Q: An arginine on a loop, alongside strands rich in isoleucines and charged residues, marks a site on the purine-binding chemotaxis protein CheW from Salicibibacter. What does a 76-residue minibinder need there?

The target is: MRHIKMKTQTSVFSQSPDSQGNDQLEVILYEVGDVLFAIDILNVREIIQTSEVTESPNRHPSVEGVIQLRDEWIPVVNLANVLNVKTHAASKENKLMLLEKSRNKLAFHVQRVTKIRRLRWSDVEKPDALSKGLESNVAGVLHIDARIAFMLDEDKVITDIISQPVIIQDEKDQFR

The starting binder is: SLTFEELDKIKEEALRLLDENKIEEAKELLRKNFSSTSLKFFFKNVLGEEYEENRDVFEELYREIFSEEDFKKHFQ

In silico complex, binder last:
């Protein structure tokens, strides 16, 4: 391990004037199957290699199981399943994206994470015909390098998985 | 835009500059490639173990490149 020694020169702090109307957006580009997505980099806590997923009784069909990360068991969400997108066989490029959420730790299983792109919020278009089939889970659309990238509404996806209601089946049939 | 291959190259160069005690060159390299938000991402996800083992060094670089206010905003 390299020993890095830094000079102790303390420079005068210059206040960075952060404008309140900041239009800056930085995204991580990733793929679910062959579909390109973008996520605000602020919403990603960690990107880790896939590892053995411990099977668990799944309350949600899109949860593959759990992994242990340090002291916590983190549900792994099959994002392709959530989005109804076809995938290929698992590969070394598959990643788990742990999202930045204060109390609910979830990891999205994605097929590839490609690059960071600087954009402006004004570059984000409203979902429309381009997002057909994804519409309830997409917050925006981007045009990147001759491809369409969808911005996922990750809060909605997480909420649907955590808070999916338990449906009491067959009460109606029992009264027959 | 920066691919993860390009990020690895920046990692190698930053570590080389720091090892050679070329602190101002390392700061300029990082400043021109990253924002206050993406530099935190770079530390955690690209530097990884090098960052975790040398937190004081990299976090001071961060403060010198951006500000204490930005550091508090992004680093608990």
């Amino acid at each position: 391990m390299r020993h890095i020694k830094m000079k102790t020169q303390t420079s005068v702090f210059s206040q960075s004037p952060d404008s309140q109307g900041n239009d800056q957006l930085e995204v991580i580009l990733y793929e679910v199957g062959d579909v390109l997505f973008a996520i605000d980099i602020l919403n990603v806590r960690e990107i880790i290699q896939t590892s053995e997923v411990t099977e668990s009784p799944n309350r949600h069909p899109s949860v593959e199981g759990v992994i242990q990360l340090r002291d916590e068991w983190i549900p792994v969400v099959n994002l392709a399943n959530v989005l109804n997108v076809k995938t290929h066989a698992a590969s070394k490029e598959n990643k788990l994206m742990l999202l930045e959420k204060s109390r609910n730790k979830l990891a999205f299983h994605v097929q590839r994470v490609t690059k960071i792109r600087r954009l402006r919020w004004s570059d984000v278009e409203k979902p429309d015909a381009l997002s057909k089939g994804l519409e309830s889970n997409v917050a925006g659309v981007l045009h990147i390098d001759a491809r369409i990238a969808f911005m996922l509404d990750e809060d909605k996806v997480i909420t649907d998985i955590i808070s999916q209601p338990v449906i009491i089946q067959d009460e109606k049939d029992q009264f027959r | 835009s920066l691919t993860f291959e390009e990020l690895d190259k920046i990692k190698e160069e930053a570590l080389r500059l720091l090892d050679e005690n070329k602190i101002e060159e390392a700061k300029e390299l990082l400043r021109k490639n990253f924002s206050s938000t993406s530099l935190k991402f770079f530390f955690k996800n690209v530097l990884g173990e090098e960052y975790e083992e040398n937190r004081d060094v990299f976090e001071e670089l961060y403060r010198e490149i951006f500000s204490e206010e930005d550091f508090k905003k992004h680093f608990q």

A: Mutations in the binder give clues, with each mutant compared against the template, the best design so far. Every structure and every change in binding here comes from computation, not from measurement.

Q: What do S38Y, F58H, E64N and F66S do?

A: Computed binding goes down. Position 38 lies in helix 3 and the others in helix 5, but neither design docks reliably, so contacts cannot explain the loss.

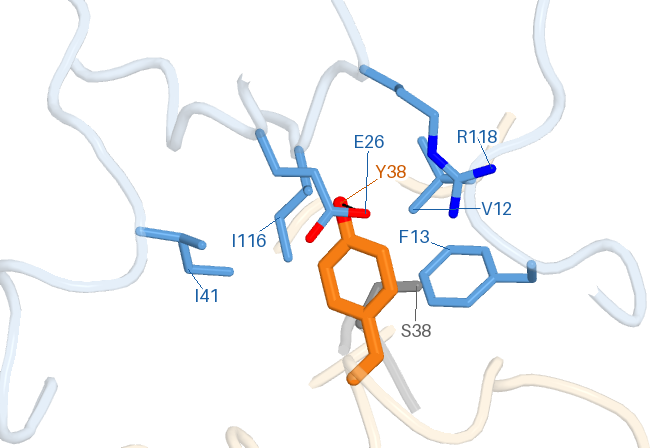
S38Y near target E26, I41, I116 and R118, with the old side chain gray, the new one orange and target residues blue. Dashes in these pictures mark polar contacts in a single prediction; only those that persist from model to model count as bonds in the text.

Q: And L2Q, F4Y, N45R and F58V?

A: Again computed binding goes down. These span the opening loop and helices 1, 3 and 5, with no dependable complex to interpret. The start remains the template.

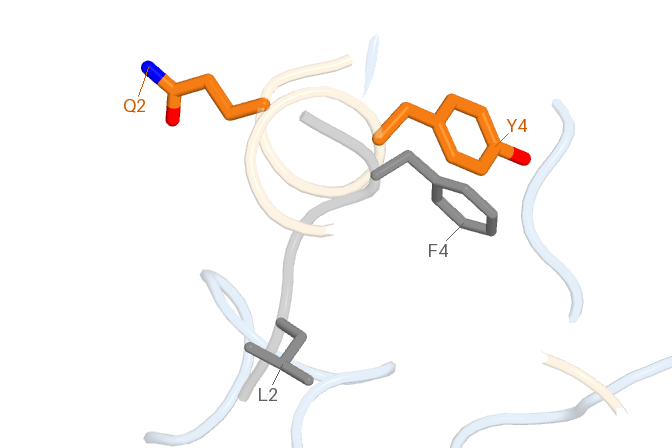
F4Y and L2Q, with the old binder laid onto the new pose.

Q: What about E50K?

A: Computed binding goes up, and this becomes the template. The binder now docks credibly, yet its K50, in helix 4, makes no lasting target contact, leaving the gain unexplained.

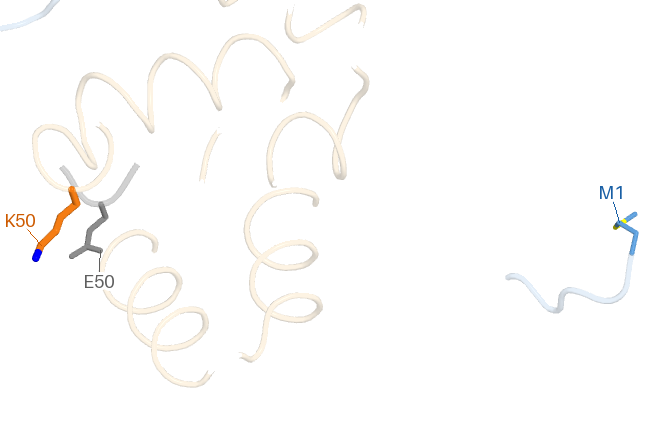
E50K with target M1.

Q: How does N45T fare?

A: It sends computed binding up and is kept. Both side chains hydrogen-bond from helix 3 to the backbone of target I47, but threonine also rests against that residue, plausibly through its methyl group. The binder shifts, its K40 forming a salt bridge with target E100 and its F41 meeting target V44.

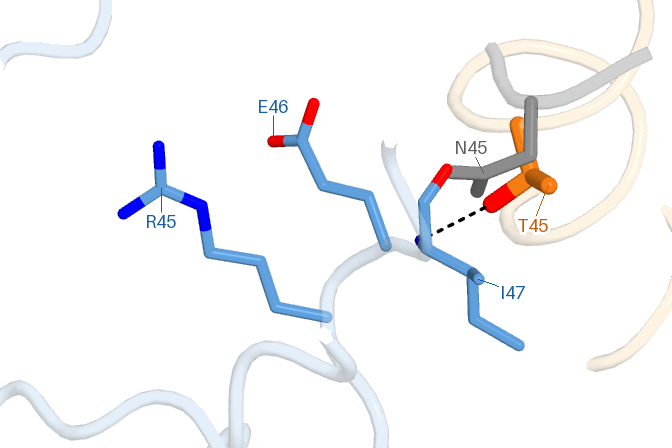
N45T beside target R45, E46 and I47.

Q: What follows from S1Q, F4L, F41W and D70S?

A: Computed binding goes down sharply, and the docking becomes uncertain. In the template, binder S1 touches target R117, binder F4 lies along target V113 to K115, and binder D70 has no stable partner. Binder F41 nestles among target I28, I41, V44, I47 and I116. Tryptophan may be too bulky there, though its effect is not isolated.

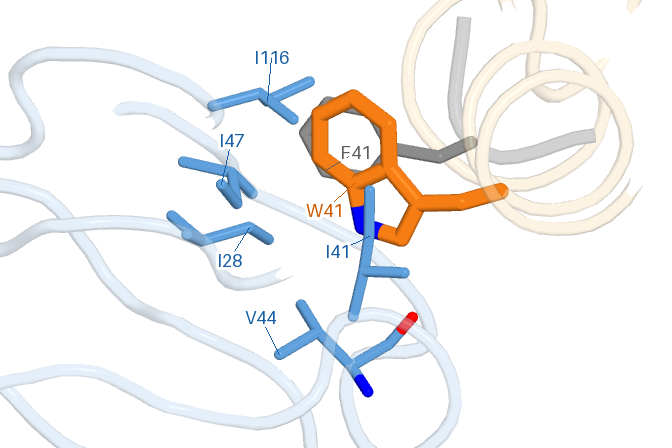
F41W among target I28, I41, V44, I47 and I116.

Q: And L2V, R31K, K32R and S35N?

A: Computed binding goes far down, with no reliable placement. The template's L2 pairs backbones with target I116, and its S35 hydrogen-bonds to target E26. These loop positions seem likelier causes than 31 and 32 in helix 2, which lack persistent contacts.

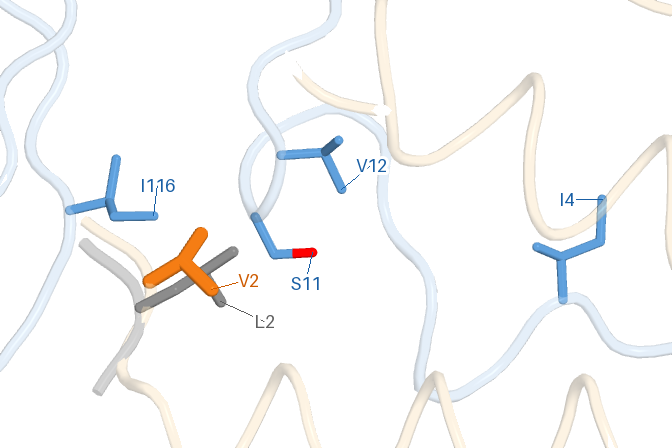
L2V with target I4, S11, V12 and I116.

Q: What does K44R do?

A: Computed binding goes up, so the template takes it. The lysine in helix 3 sits near the like charges of target R45 and R70, whereas arginine forms a salt bridge with target E100, perhaps thanks to its longer reach. Binder T37 also gains contact with target I41.

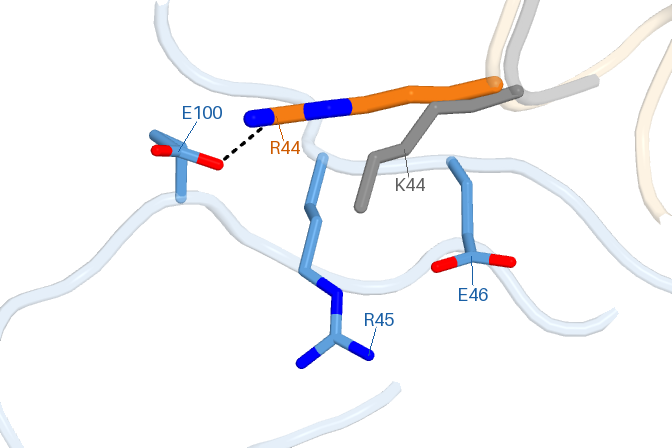
K44R with target R45, E46 and E100.

Q: How about N33T with F41I?

A: The pair moves computed binding up, and both carry forward. Binder position 33, in helix 2, trades a backbone hydrogen bond to target R118 for a glancing touch. The smaller binder I41 keeps target I41 and V44, leaves I28, I47 and I116, and reaches R45. As the binder shifts, its R44 settles against target R45 and E46 and hydrogen-bonds to the R45 backbone. That reseating may explain the gain, but neither mutation earns sole credit.

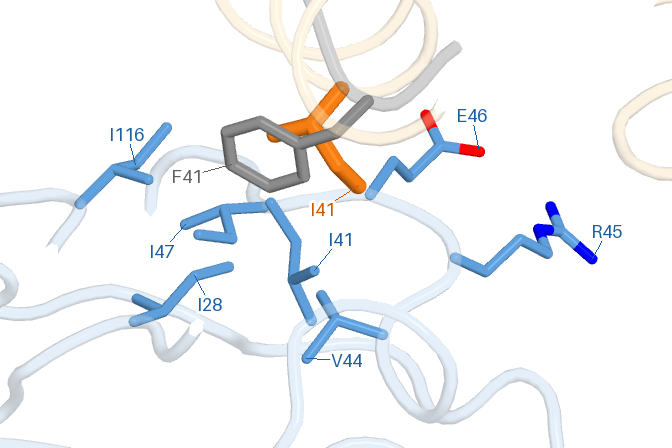
F41I among target I28, I41, V44, R45, I47 and I116.

Q: What happens with F4L, S38G, K40R and E52H?

A: Computed binding goes down steeply, and the binder moves. Its L4 keeps target V113 and the backbone bond to T114 but stops packing against T114 and K115. Binder G38 loses the hydrogen bond to target E26, and binder H52 still touches target R70 but without a salt bridge. New hydrogen bonds from binder R40 to the target backbone at I41, L42 and V44 apparently cannot compensate.

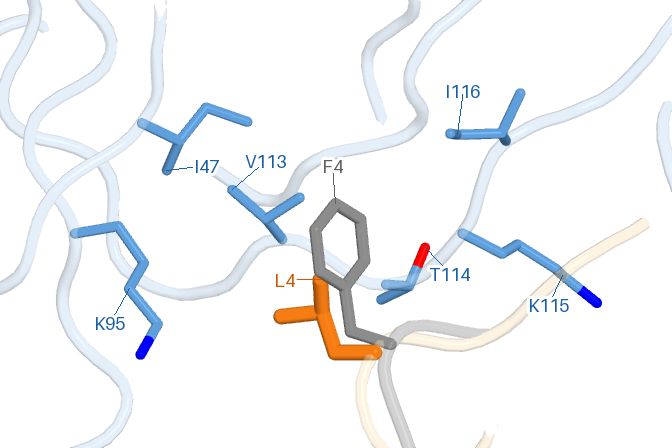
F4L near target I47, V113, T114 and K115.

Q: And R44H with E52P?

A: Computed binding goes a long way down, leaving no trustworthy complex. Both replaced residues form salt bridges, binder R44 with target E100 and binder E52 with target R70. Histidine is shorter and mostly neutral, and proline may also distort helix 4, so either could be responsible.

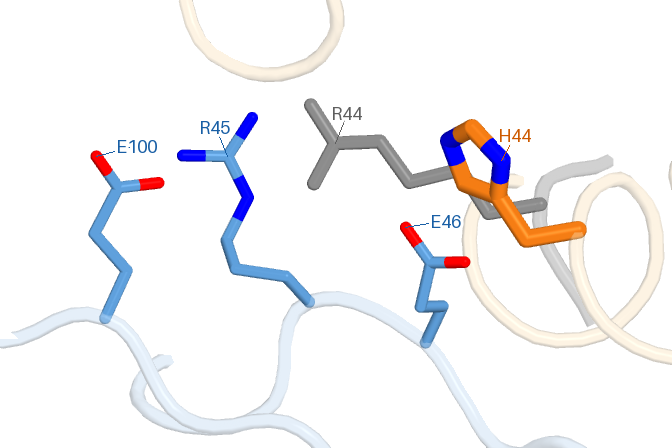
R44H with target R45, E46 and E100.

Q: What about S1R?

A: It drives computed binding far down. Like serine, arginine touches target R117, but it brings extra positive charge near target K115, which suggests repulsion. The binder shifts, its T3 leaving target K115 and its S38 losing the hydrogen bond to target E26.

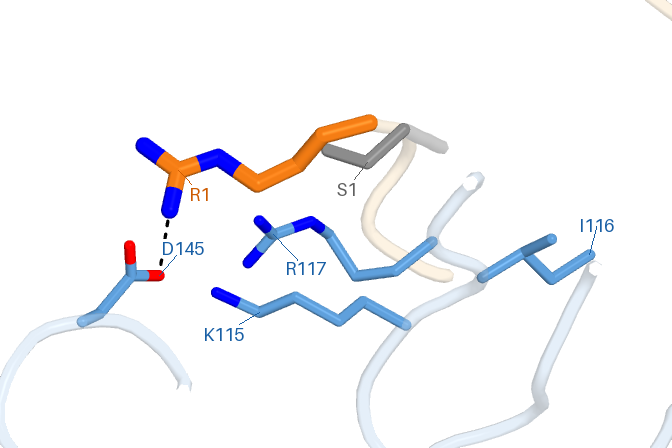
S1R near target K115, I116, R117 and D145.

Q: How do T37S, K50E, V57K and D70A fare?

A: Computed binding goes up, and all four enter the template, undoing E50K. Binder T37 leans on target I41 and L42, while serine only grazes them and target E26, and binder S38 now lies against target I116. The smaller side chain may let helix 3 settle differently. Positions 50, 57 and 70 hold no lasting contact before or after, though they could contribute indirectly.

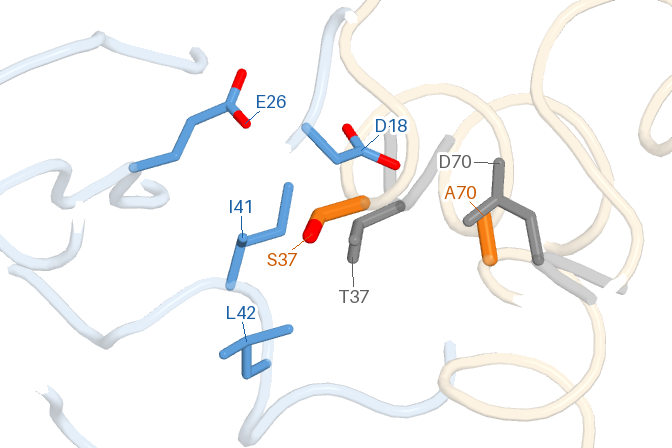
T37S and D70A with target D18, E26, I41 and L42.

Q: What does L2M change?

A: Computed binding stays about level, so the template keeps leucine. Either residue hydrogen-bonds through its backbone to target I116, which may explain the tolerance. Binder F4 gains contact with target I116 to no clear benefit.

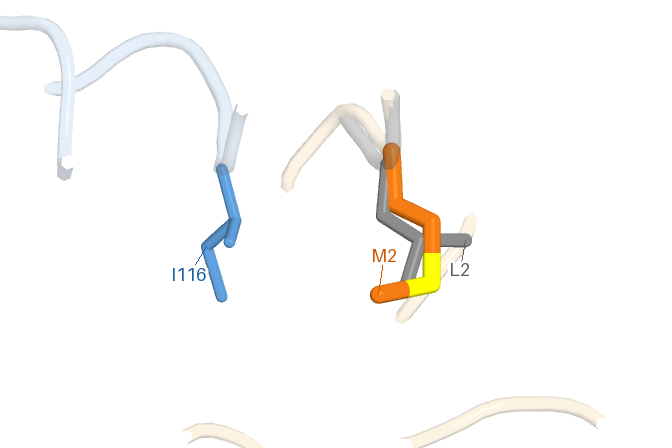
L2M beside target I116.

Q: And R31Y, S35D, S38R and E52Y?

A: Computed binding goes down heavily, and no convincing docking remains. Aspartate puts a negative charge where binder S35 hydrogen-bonds to target E26, arginine may crowd the spot where binder S38 meets target I116, and tyrosine cannot keep the salt bridge to target R70. Any could matter, whereas binder R31 has no regular contact to lose.

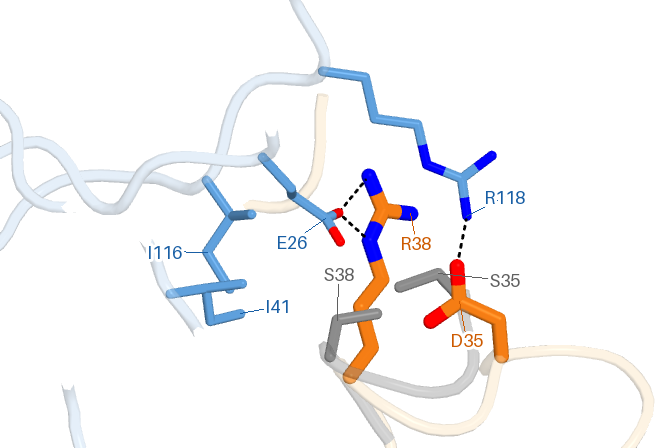
S38R and S35D near target E26, I41, I116 and R118.

Q: What comes of L2A, T3N, S35N and R44K?

A: Computed binding goes far down, with the binder's placement unresolved. The template's L2, T3 and S35 engage target I116, K115 and E26, respectively, and its R44 holds target R45, E46 and E100. Restoring lysine reverses an earlier gain, and S35N appears in another poor mutant, but the blame cannot be divided.

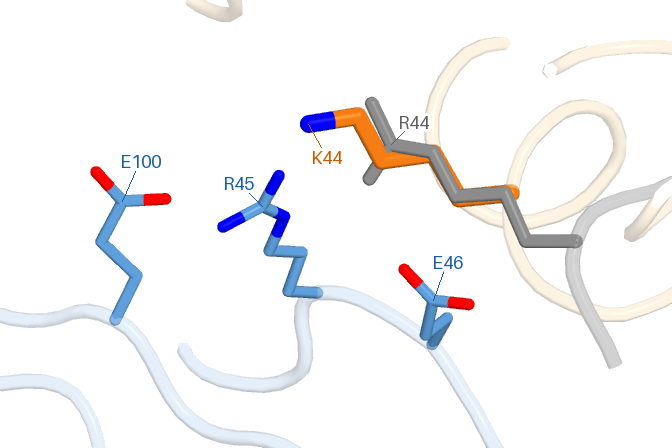
R44K with target R45, E46 and E100.

Q: How about F4R with E52Q?

A: Together they take computed binding down sharply, and the complex is no longer well defined. Binder F4, in helix 1, covers target I47, V113, T114 and K115, a partly hydrophobic, partly positive patch that probably suits arginine poorly. Glutamine also lacks the charge that pairs binder E52 with target R70.

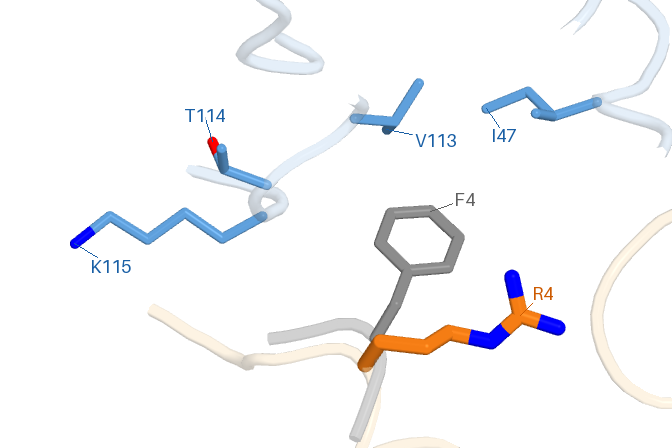
F4R near target I47, V113, T114 and K115.

Q: What does T45V do?

A: Computed binding goes far down, and reliable docking is lost. Valine has nearly the shape of threonine but carries a methyl in place of the hydroxyl. This suggests that packing against target I47 is not enough without the hydrogen bond to its backbone, which both asparagine and threonine supply.

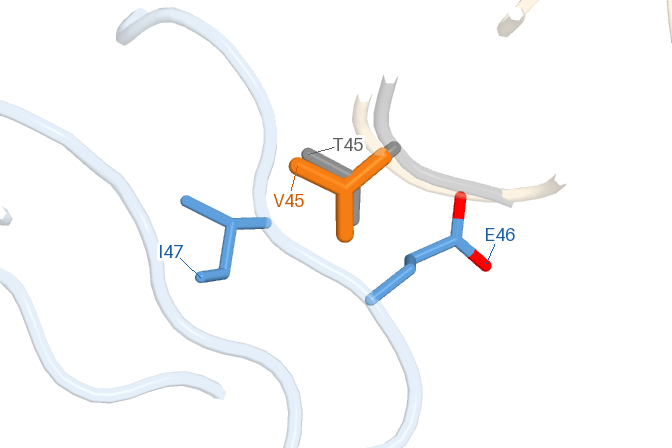
T45V laid onto the earlier design's pose, beside target E46 and I47.

Q: Which design comes out best?

A: The template carrying N33T, T37S, F41I, K44R, N45T, V57K and D70A. Its computed binding is far above the start's, and its interface is predicted with confidence.

Its sequence is: SLTFEELDKIKEEALRLLDENKIEEAKELLRKTFSSSSLKIFFRTVLGEEYEENRDKFEELYREIFSEEAFKKHFQ

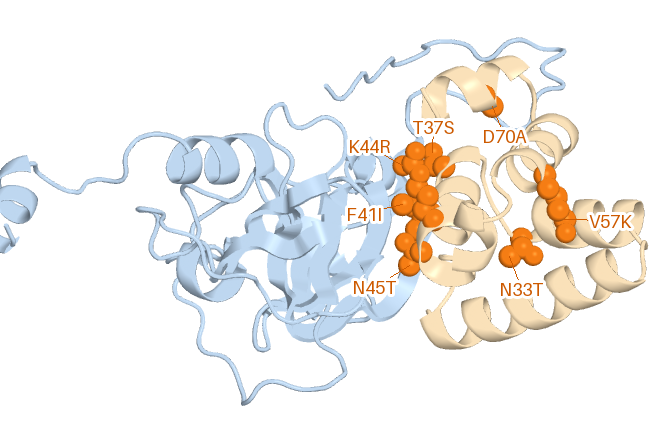
The final complex, with the target pale blue, the binder pale orange and side chains that differ from the start as orange spheres.

Q: What does this target want from a binder?

A: The predictions favor a helix 3 with threonine at 45, to hydrogen-bond to and pack against target I47, and arginine at 44, to reach target E100 and the R45 backbone. Single mutations support both. They also favor an opening segment whose backbone pairs with target T114 and I116.

With less certainty, since the mutations come in groups, they favor phenylalanine at 4 over target V113 to K115, a compact hydrophobic residue at 41 against target I41 and V44, serines at 35 and 38 by target E26 and I116, and glutamate at 52 opposite target R70. They argue against arginine at binder position 1, against losing the hydrogen bond at 45, and probably against bulky side chains at 38 and 41.